# Reviewing a minibinder against flagellar FliJ

The binder covered a largely helical surface of the flagellar protein FliJ, where aromatic and leucine side chains lay among histidines and charged residues. All structures and outcomes described here were computed, and none was measured in an experiment.

Target sequence: MADLRGILLAIDLATRQRDEYAKTVARAQRTVLHAQSQMDALTGYAGETDQRWLGAGASQLSVELMRHHYQFMDRLQAAIALQTQAIANAQRQVELVTKTLLQAEHRLAGLKQVLASRQLTALKQQQLREQRLTDEMASIMHARRQAASLIGESP

Starting minibinder, 63 residues: MSLEIFEEVFEPLLKGFSDDELKAYRIIAEADLPPYIKEGNPEGVEQQRIILRIIDKLLEERA

In silico complex, binder last:
């Protein structure tokens, strides 16, 4: 059974591990945000380019240039589909590492409950010792007064 | 939007293009540049310049 020093060491180690998982969660969340920013660049450019070329009309541009534009738009849509998967993969990673952090937080909370329980027990034992000492002092003082009365020593 | 992220995304995309595709889109990107300048859209101007720079680099490397 770990003593009070042992539980404090276990809390320190569990805290450090929880903190490392928290850093991993933060990094995983930044990966999602970065992948989403890349998606925004793809979809924003695709939308602006498509709107610009939809408005041009055949009379302003050659059929060959319009064909190349739509080939490029197909390539952009393929890249968007790949980026959709990249975002989904990053989101799954956040979910996995968040579960690990939650488990580490539960372990740490459990250790802190054990510490609190042992501290409360120690406080109750200290209060009982102080009460017994107070009672003993009162008993000693009573016996001294009794002894003083029998001998004729009076305050 | 970050122009660094734009380049990060479009460089690998354009690397997958054939020489003919790069040449064709270079014409399109050049044609889009004057309208962005006229509109006063500096982000659009810089986006087209990034695309043109990447295309020129790739065509030079493949020449």
């Amino acid at each position: 059974m770990a003593d009070l020093r042992g539980i404090l060491l276990a809390i320190d180690l569990a805290t450090r591990q929880r903190d490392e998982y928290a850093k991993t969660v933060a990094r995983a969340q930044r990966t999602v945000l970065h992948a989403q920013s890349q998606m925004d660049a793809l979809t924003g450019y695709a939308g602006e380019t498509d709107q610009r070329w939809l408005g041009a009309g055949a009379s302003q541009l050659s059929v060959e240039l319009m064909r190349h534009h739509y080939q490029f738009m197909d390539r952009l849509q393929a890249a968007i589909a790949l980026q959709t998967q990249a975002i989904a993969n990053a989101q799954r990673q956040v979910e996995l590492v968040t579960k690990t952090l939650l488990q580490a937080e539960h372990r740490l909370a459990g250790l802190k409950q054990v510490l609190a329980s042992r501290q409360l027990t120690a406080l109750k034992q200290q209060q009982l010792r102080e009460q017994r000492l107070t009672d003993e002092m009162a008993s000693i003082m009573h016996a001294r007064r009794q002894a003083a009365s029998l001998i004729g020593e009076s305050p | 939007m970050s122009l660094e992220i734009f380049e990060e995304v479009f460089e690998p995309l354009l690397k997958g293009f054939s020489d003919d595709e790069l040449k064709a889109y270079r014409i399109i990107a050049e044609a889009d540049l004057p309208p962005y300048i006229k509109e006063g859209n500096p982000e659009g101007v810089e986006q087209q310049r990034i695309i043109l720079r990447i295309i020129d680099k790739l065509l030079e490397e493949r020449a």

At the start, binder helix 1 lay along target Q38, L42 and Y45, helix 2 crossed target R75, H68, W53 and R52, and helix 3 also met target Y45. Residues not labelled as the target's belong to the binder.

## F6N/F10V/E39Y

In the starting design, F6 rested on target Y45, F10 lay against target L42, Y45 and L76, and E39 formed a salt bridge with target R52. Once F6N/F10V/E39Y was in the sequence, predicted affinity was far lower. No reliable bound arrangement emerged. Removing two aromatic rings and a charge pair probably took away too much support.

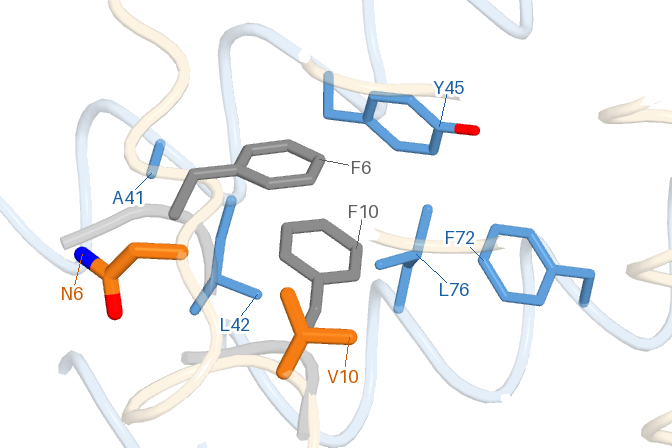
F10V and F6N overlaid on the earlier pose near target L42, Y45 and L76, with old side chains gray, new ones orange and target residues blue. Here and below, any dashes link polar atoms that lie close in one sampled model; the discussion ignores those that don't recur across predictions.

## E8L/V9F/E21I

E8 hydrogen-bonded to target H34 and Q38, V9 sat against target Q38 and L42, and E21 paired with target R75. Calculations indicated that E8L/V9F/E21I strongly disfavored complex formation. The binder could not be placed with confidence. Phenylalanine may have crowded the valine's site while the other edits removed polar partners.

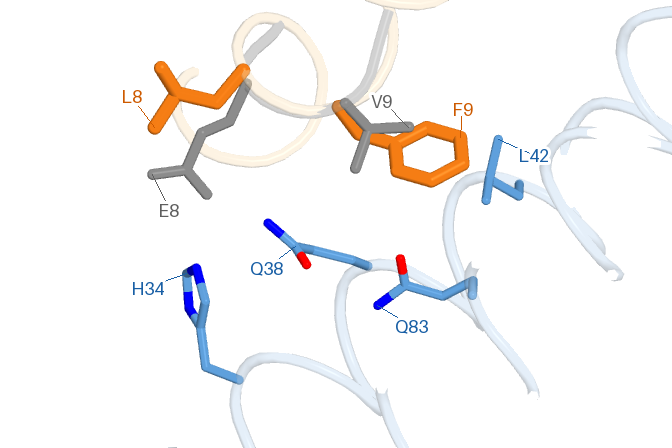
V9F and E8L overlaid on the earlier pose near target H34, Q38 and L42.

## I5V/F6M

I5 touched target S37 and Q38, and F6 met target Y45. Relative to the running best, I5V/F6M made the design a poorer predicted binder. V5 kept only target Q38, and M6 grazed target A41 and Y45, although L13 gained target F72. Thinner packing at the start of helix 1 was a plausible cause.

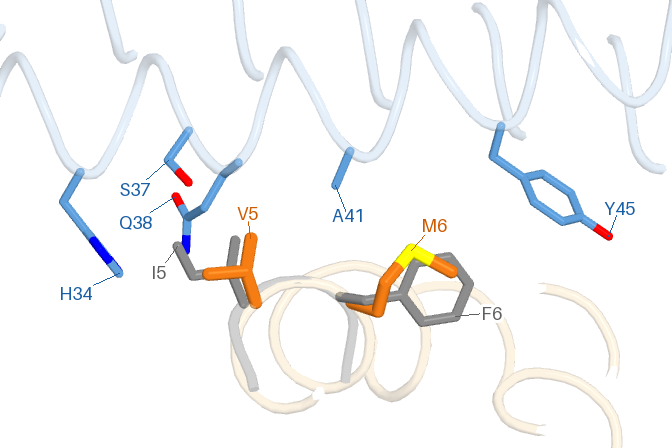
I5V and F6M beside target S37, Q38, A41 and Y45.

## V9D/F17Y

V9 contacted target Q38 and L42, while F17, in the loop after helix 1, lay on target F72 and R75. With V9D/F17Y in the sequence, expected affinity fell sharply. The complex had no dependable geometry. A carboxylate beside leucine would be costly to bury, and the tyrosine hydroxyl may have added to that cost.

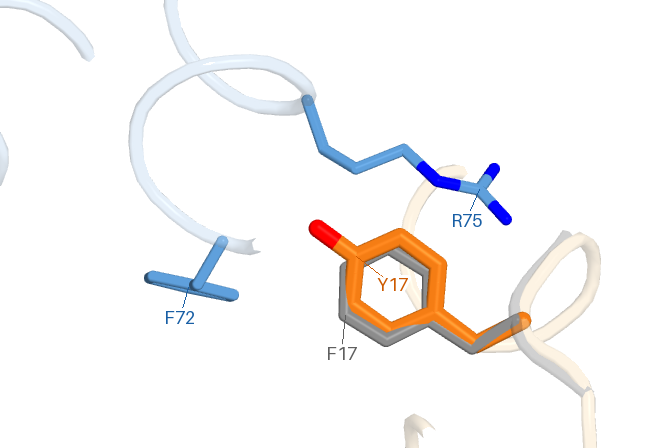
F17Y overlaid on the earlier pose near target F72 and R75.

## E21I/Y36L/E39A

On helix 2, E21 and E39 formed salt bridges with target R75 and R52 respectively, and Y36 leaned on the latter. Calculations indicated that E21I/Y36L/E39A disfavored complex formation. I21 only brushed target H68 and Q71, L36 and A39 made no lasting contact, and I28 lost target H68. A new bridge from D32 to target R52 apparently could not compensate.

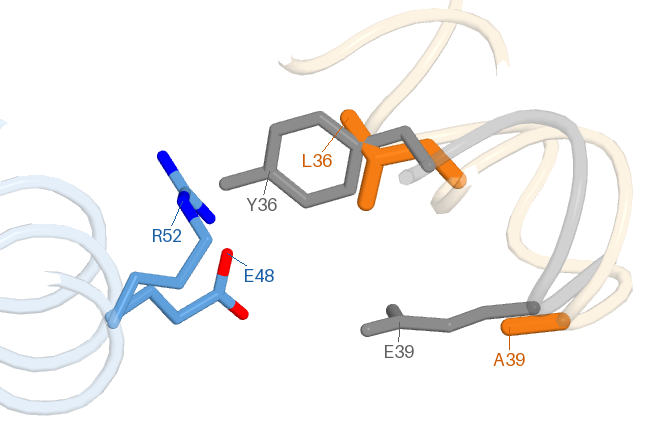
Y36L and E39A beside target E48 and R52.

## E8V/F10W/F17Y

E8 bonded to target H34 and Q38, F10 sat among target L42, Y45 and L76, and F17 covered target F72 and R75. Against the running best, still the starting design, E8V/F10W/F17Y gave a far poorer predicted binder. Its position on FliJ was unresolved. The larger rings may not have fitted where phenylalanine had.

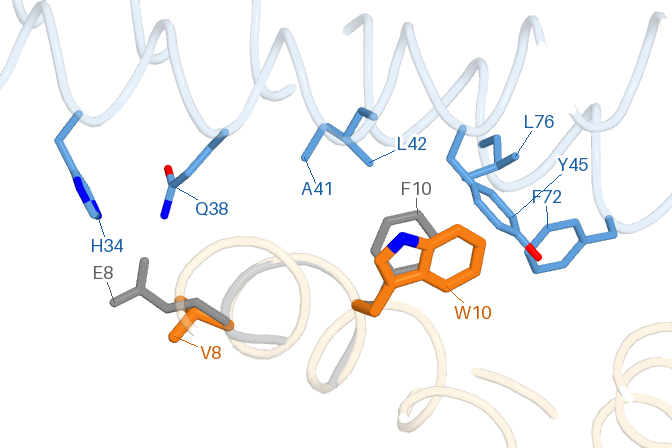
F10W and E8V overlaid on the earlier pose near target H34, Q38, L42, Y45 and L76.

## Y25Q/Q47R

Y25 on helix 2 hydrogen-bonded to target Y45 and touched target F72, while Q47 on helix 3 skimmed target Y45 and E48. Once Y25Q/Q47R was in place, predicted affinity was higher, and this variant became the running best. Q25 kept target F72 but lost the hydrogen bond, and R47 formed a salt bridge with target E48. The new charge pair, reduced bulk at position 25, or both could explain the gain.

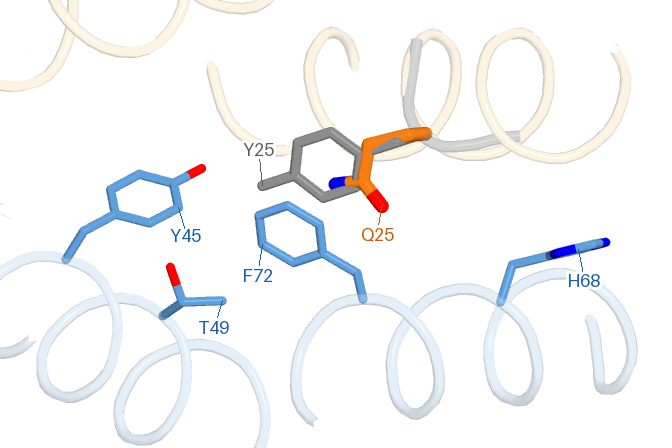
Y25Q beside target Y45, H68 and F72.

## E8R/E21A/A31L

E8 bonded to target H34 and Q38, E21 paired with target R75, and A31 scarcely reached target L61. In the calculations, E8R/E21A/A31L strongly disfavored complex formation. R8 had no stable partner, and A21 merely grazed target H68. L31 and I28 gained target L61 and L14 gained target F72, but I28 left target L65 and Q48 lost its bond to target Y45. Extra nonpolar contact seemingly could not replace the polar interactions.

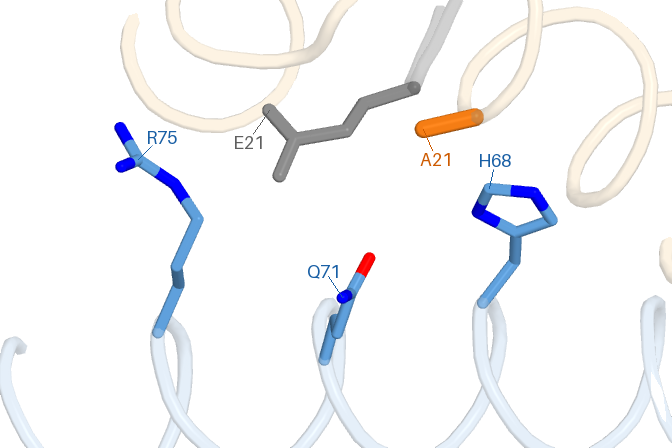
E21A beside target H68, Q71 and R75.

## I5V/A24L/D32A

I5 lay against target S37 and Q38, A24 touched target H68, and D32 by then had no persistent contact. Relative to the running best, I5V/A24L/D32A made a better predicted binder, and all three edits were carried forward. V5 kept its partners, L24 spread across target E64, L65 and H68, and A32 brushed target W53.

F6 also gained target A41, and F17 and E21 gained target H68, while L13 left target L76 and hydrogen bonds from G16 and Q48 disappeared. Leucine probably filled space that alanine had left open, and removing an unpaired charge may have helped.

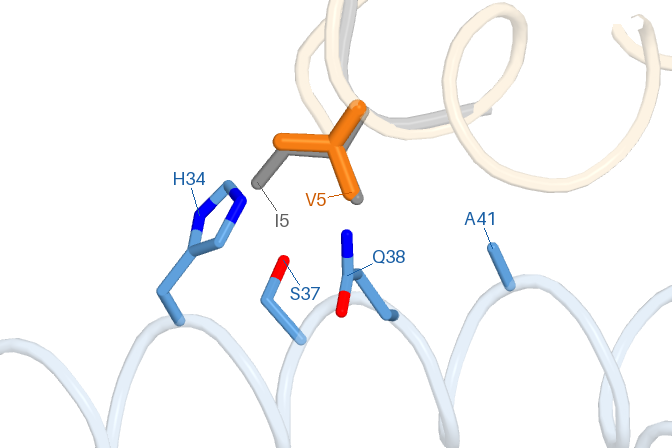
I5V beside target S37 and Q38.

## V9I/L24H/E39P

V9 met target Q38 and L42, L24 covered target E64, L65 and H68, and E39 bridged to target R52. With V9I/L24H/E39P in the sequence, computed affinity was much lower. No trustworthy pose was found. Proline may have distorted helix 2, though the polar histidine or the larger isoleucine could also have contributed.

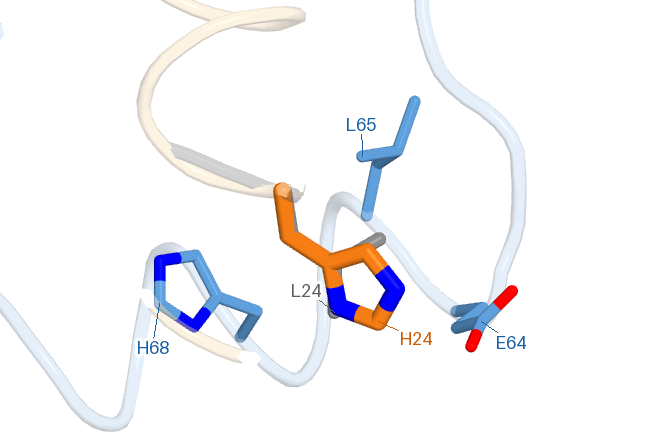
L24H overlaid on the earlier pose near target E64, L65 and H68.

## F6V/E21Q/Q48N

F6 rested on target A41 and Y45, E21 touched target H68 and paired with target R75, and Q48 lightly met target Y45. Calculations indicated that F6V/E21Q/Q48N heavily disfavored complex formation. V6 lost contact, Q21 hydrogen-bonded to target Q71 instead, and N48 remained marginal. F10 also left target L42 and L76, suggesting that helix 1 loosened in addition to the loss of the salt bridge.

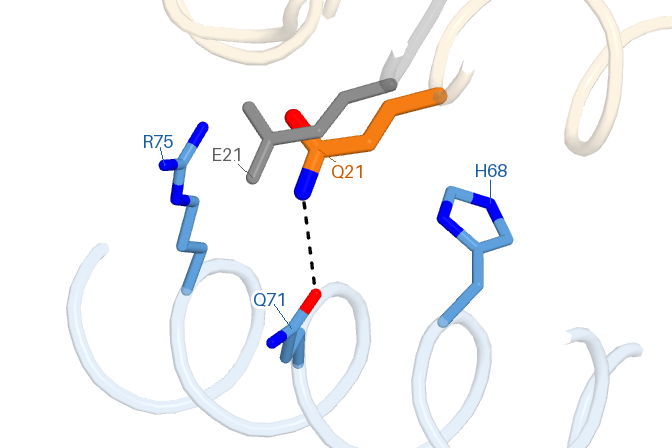
E21Q beside target H68, Q71 and R75.

## E8K/G16S/Y36L

E8 bonded to target H34 and Q38, G16 just reached target R75, and Y36 lay on target E48 and R52. Relative to the running best, E8K/G16S/Y36L gave a roughly equivalent predicted binder and was not kept. K8 had no lasting partner, S16 hydrogen-bonded to target R75, and L36 retained only target E48. Either the lost contacts mattered little or the serine offset them.

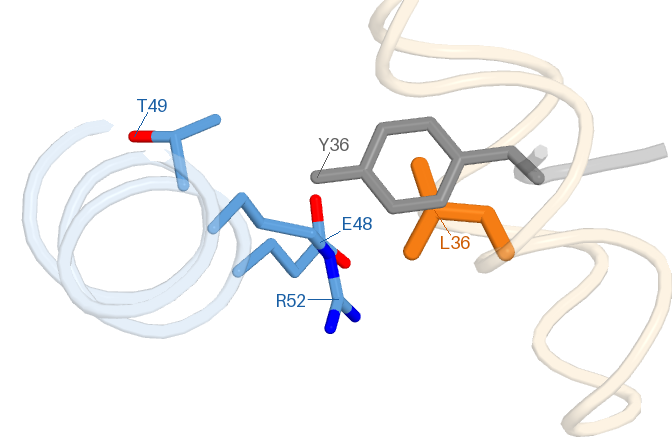
Y36L beside target E48 and R52.

## S2A/I28L/R53D

I28 sat against target W53 and L65, whereas the binder's S2 and R53 made no sustained contact. Once S2A/I28L/R53D was introduced, predicted affinity rose, making this the running best. L28 reached target W53, L61, L65 and H69, while A2 and D53 stayed off the interface. Q25 gained a backbone hydrogen bond with target H68, and Q48 bonded to and packed against target Y45, although F6 lost target A41 and F10 lost target F72. Leucine's branching probably suited this site better, but indirect effects of the other edits remained possible.

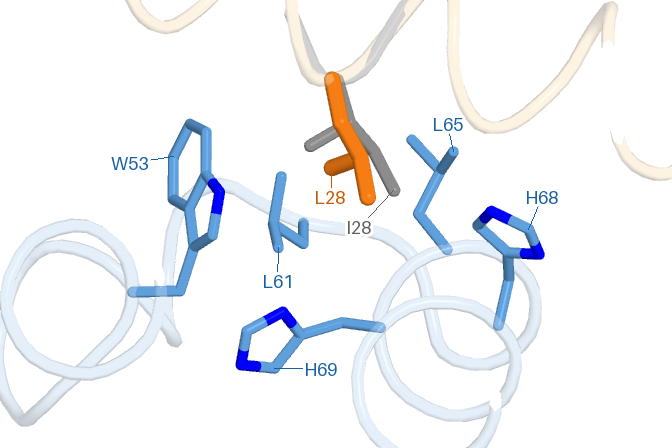
I28L among target W53, L61, L65 and H69.

## F10M/Q25W

F10 contacted target L42, Y45 and L76, while Q25 hydrogen-bonded to target H68 and touched target F72. Calculations indicated that F10M/Q25W disfavored complex formation. M10 met target Y45 and F72 but neither leucine, and W25 lay against target T49, H69 and F72 without glutamine's hydrogen bonds. L13 and G16 gained contacts as L24, L28 and Q48 each lost some packing, so the bulky indole may have displaced its neighbors.

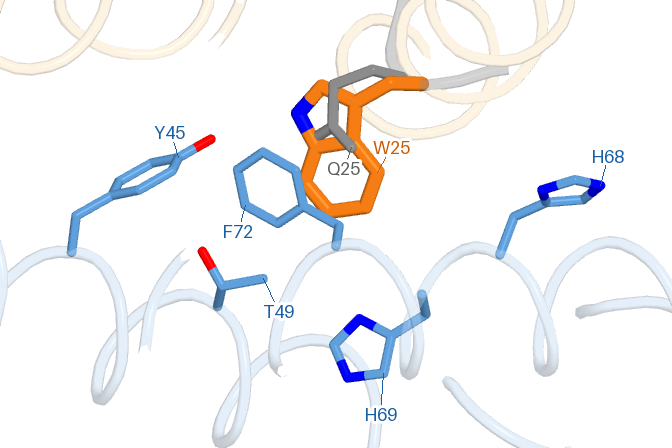
Q25W beside target T49, H68, H69 and F72.

## Q25D/A31E/Y36D

Q25 engaged target H68 and F72, A31 touched target W53, and Y36 leaned on target R52. Compared with the running best, Q25D/A31E/Y36D made a poorer predicted binder. D25 kept target H68 but lost target F72, and E31 touched target W53 and L61. D36 bridged to target R52, which E39 released, but also sat near target E48. That repulsion may have helped outweigh new contacts from L13 and G16.

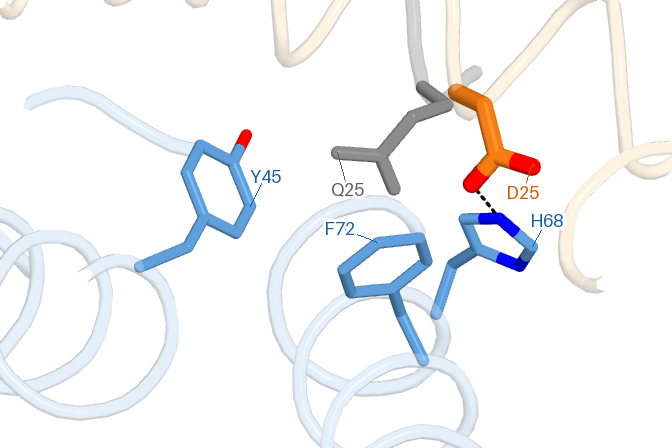
Q25D beside target Y45, H68 and F72.

## A31E/G44R

A31 rested on target W53, and G44 on helix 3 hardly reached target E48. With A31E/G44R in the sequence, predicted affinity was essentially unchanged, and the running best stood. E31 kept target W53, while R44 formed a salt bridge with target E48 and a hydrogen bond with target Q51. Q25 and Y36 added contacts, but E39 lost its bridge to target R52, so gains and losses may have cancelled.

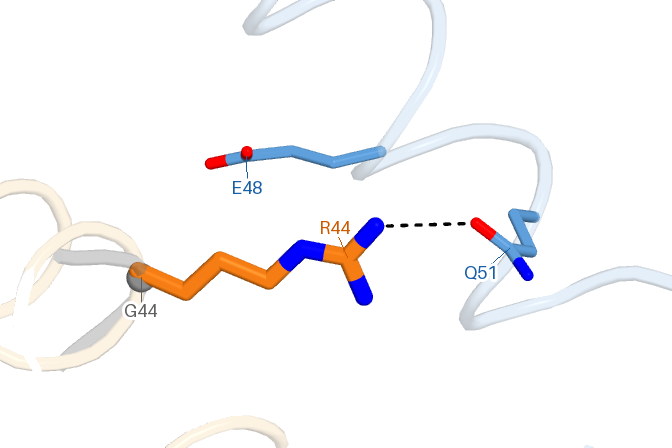
G44R beside target E48 and Q51.

## Q25Y/A32D/R47Q

Q25 engaged target H68 and F72, A32 brushed target R52 and W53, and R47 lay on target Y45 while pairing with target E48. Calculations indicated that Q25Y/A32D/R47Q, which restored three starting residues, strongly disfavored complex formation. No convincing pose remained, so contacts could not explain the size of the drop. The original residues may no longer have suited the remodelled helix 2.

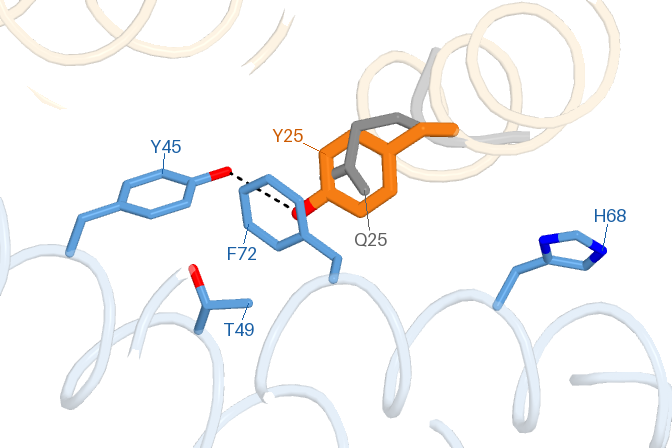
Q25Y overlaid on the earlier pose near target Y45, H68 and F72.

## S2A/I5V/A24L/Y25Q/I28L/D32A/Q47R/R53D

The best design overall combined Y25Q/Q47R, I5V/A24L/D32A and S2A/I28L/R53D. It was predicted to bind far better than the start, with a confidently modelled interface.

Final sequence: MALEVFEEVFEPLLKGFSDDELKLQRILAEAALPPYIKEGNPEGVERQRIILDIIDKLLEERA

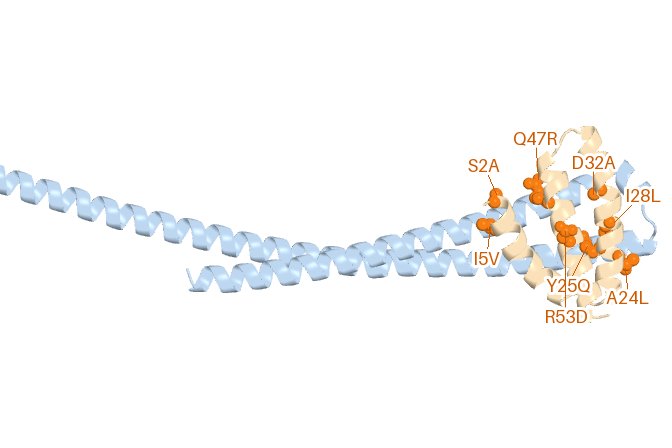
The final complex, with the target pale blue, the binder pale orange and side chains that differ from the start as orange spheres.

## What the predictions favored against FliJ

Every variant carried several edits, so preferences at single positions are inferences. The predictions favored a nonpolar base of F6, V9 and F10 over target L42, Y45 and L76, with F17 on target F72 and R75. On helix 2 they favored leucines at 24 and 28, covering the patch around target W53, L65 and H68, and glutamine at 25, which could bond to target H68 while touching target F72. Small, neutral A32 accompanied them, and Q48 and I51 on helix 3 covered target Y45.

The favored charges were an acid at 21 facing target R75 and arginine at 47 facing target E48. Every variant replacing E21 had weaker predicted binding. E39's bridge to target R52, E8's hydrogen bonds and Y36's ring seemed more negotiable, since each disappeared in a variant that fared about the same.

The predictions argued against resizing or adding polarity to positions 6, 9, 10 and 17, placing a large aromatic or an acid at 25, putting proline in helix 2, and bringing an acid close to target E48. Added contacts alone did not ensure better predicted binding, and the variants that improved all kept the phenylalanines, V9 and E21 while refining helices 2 and 3.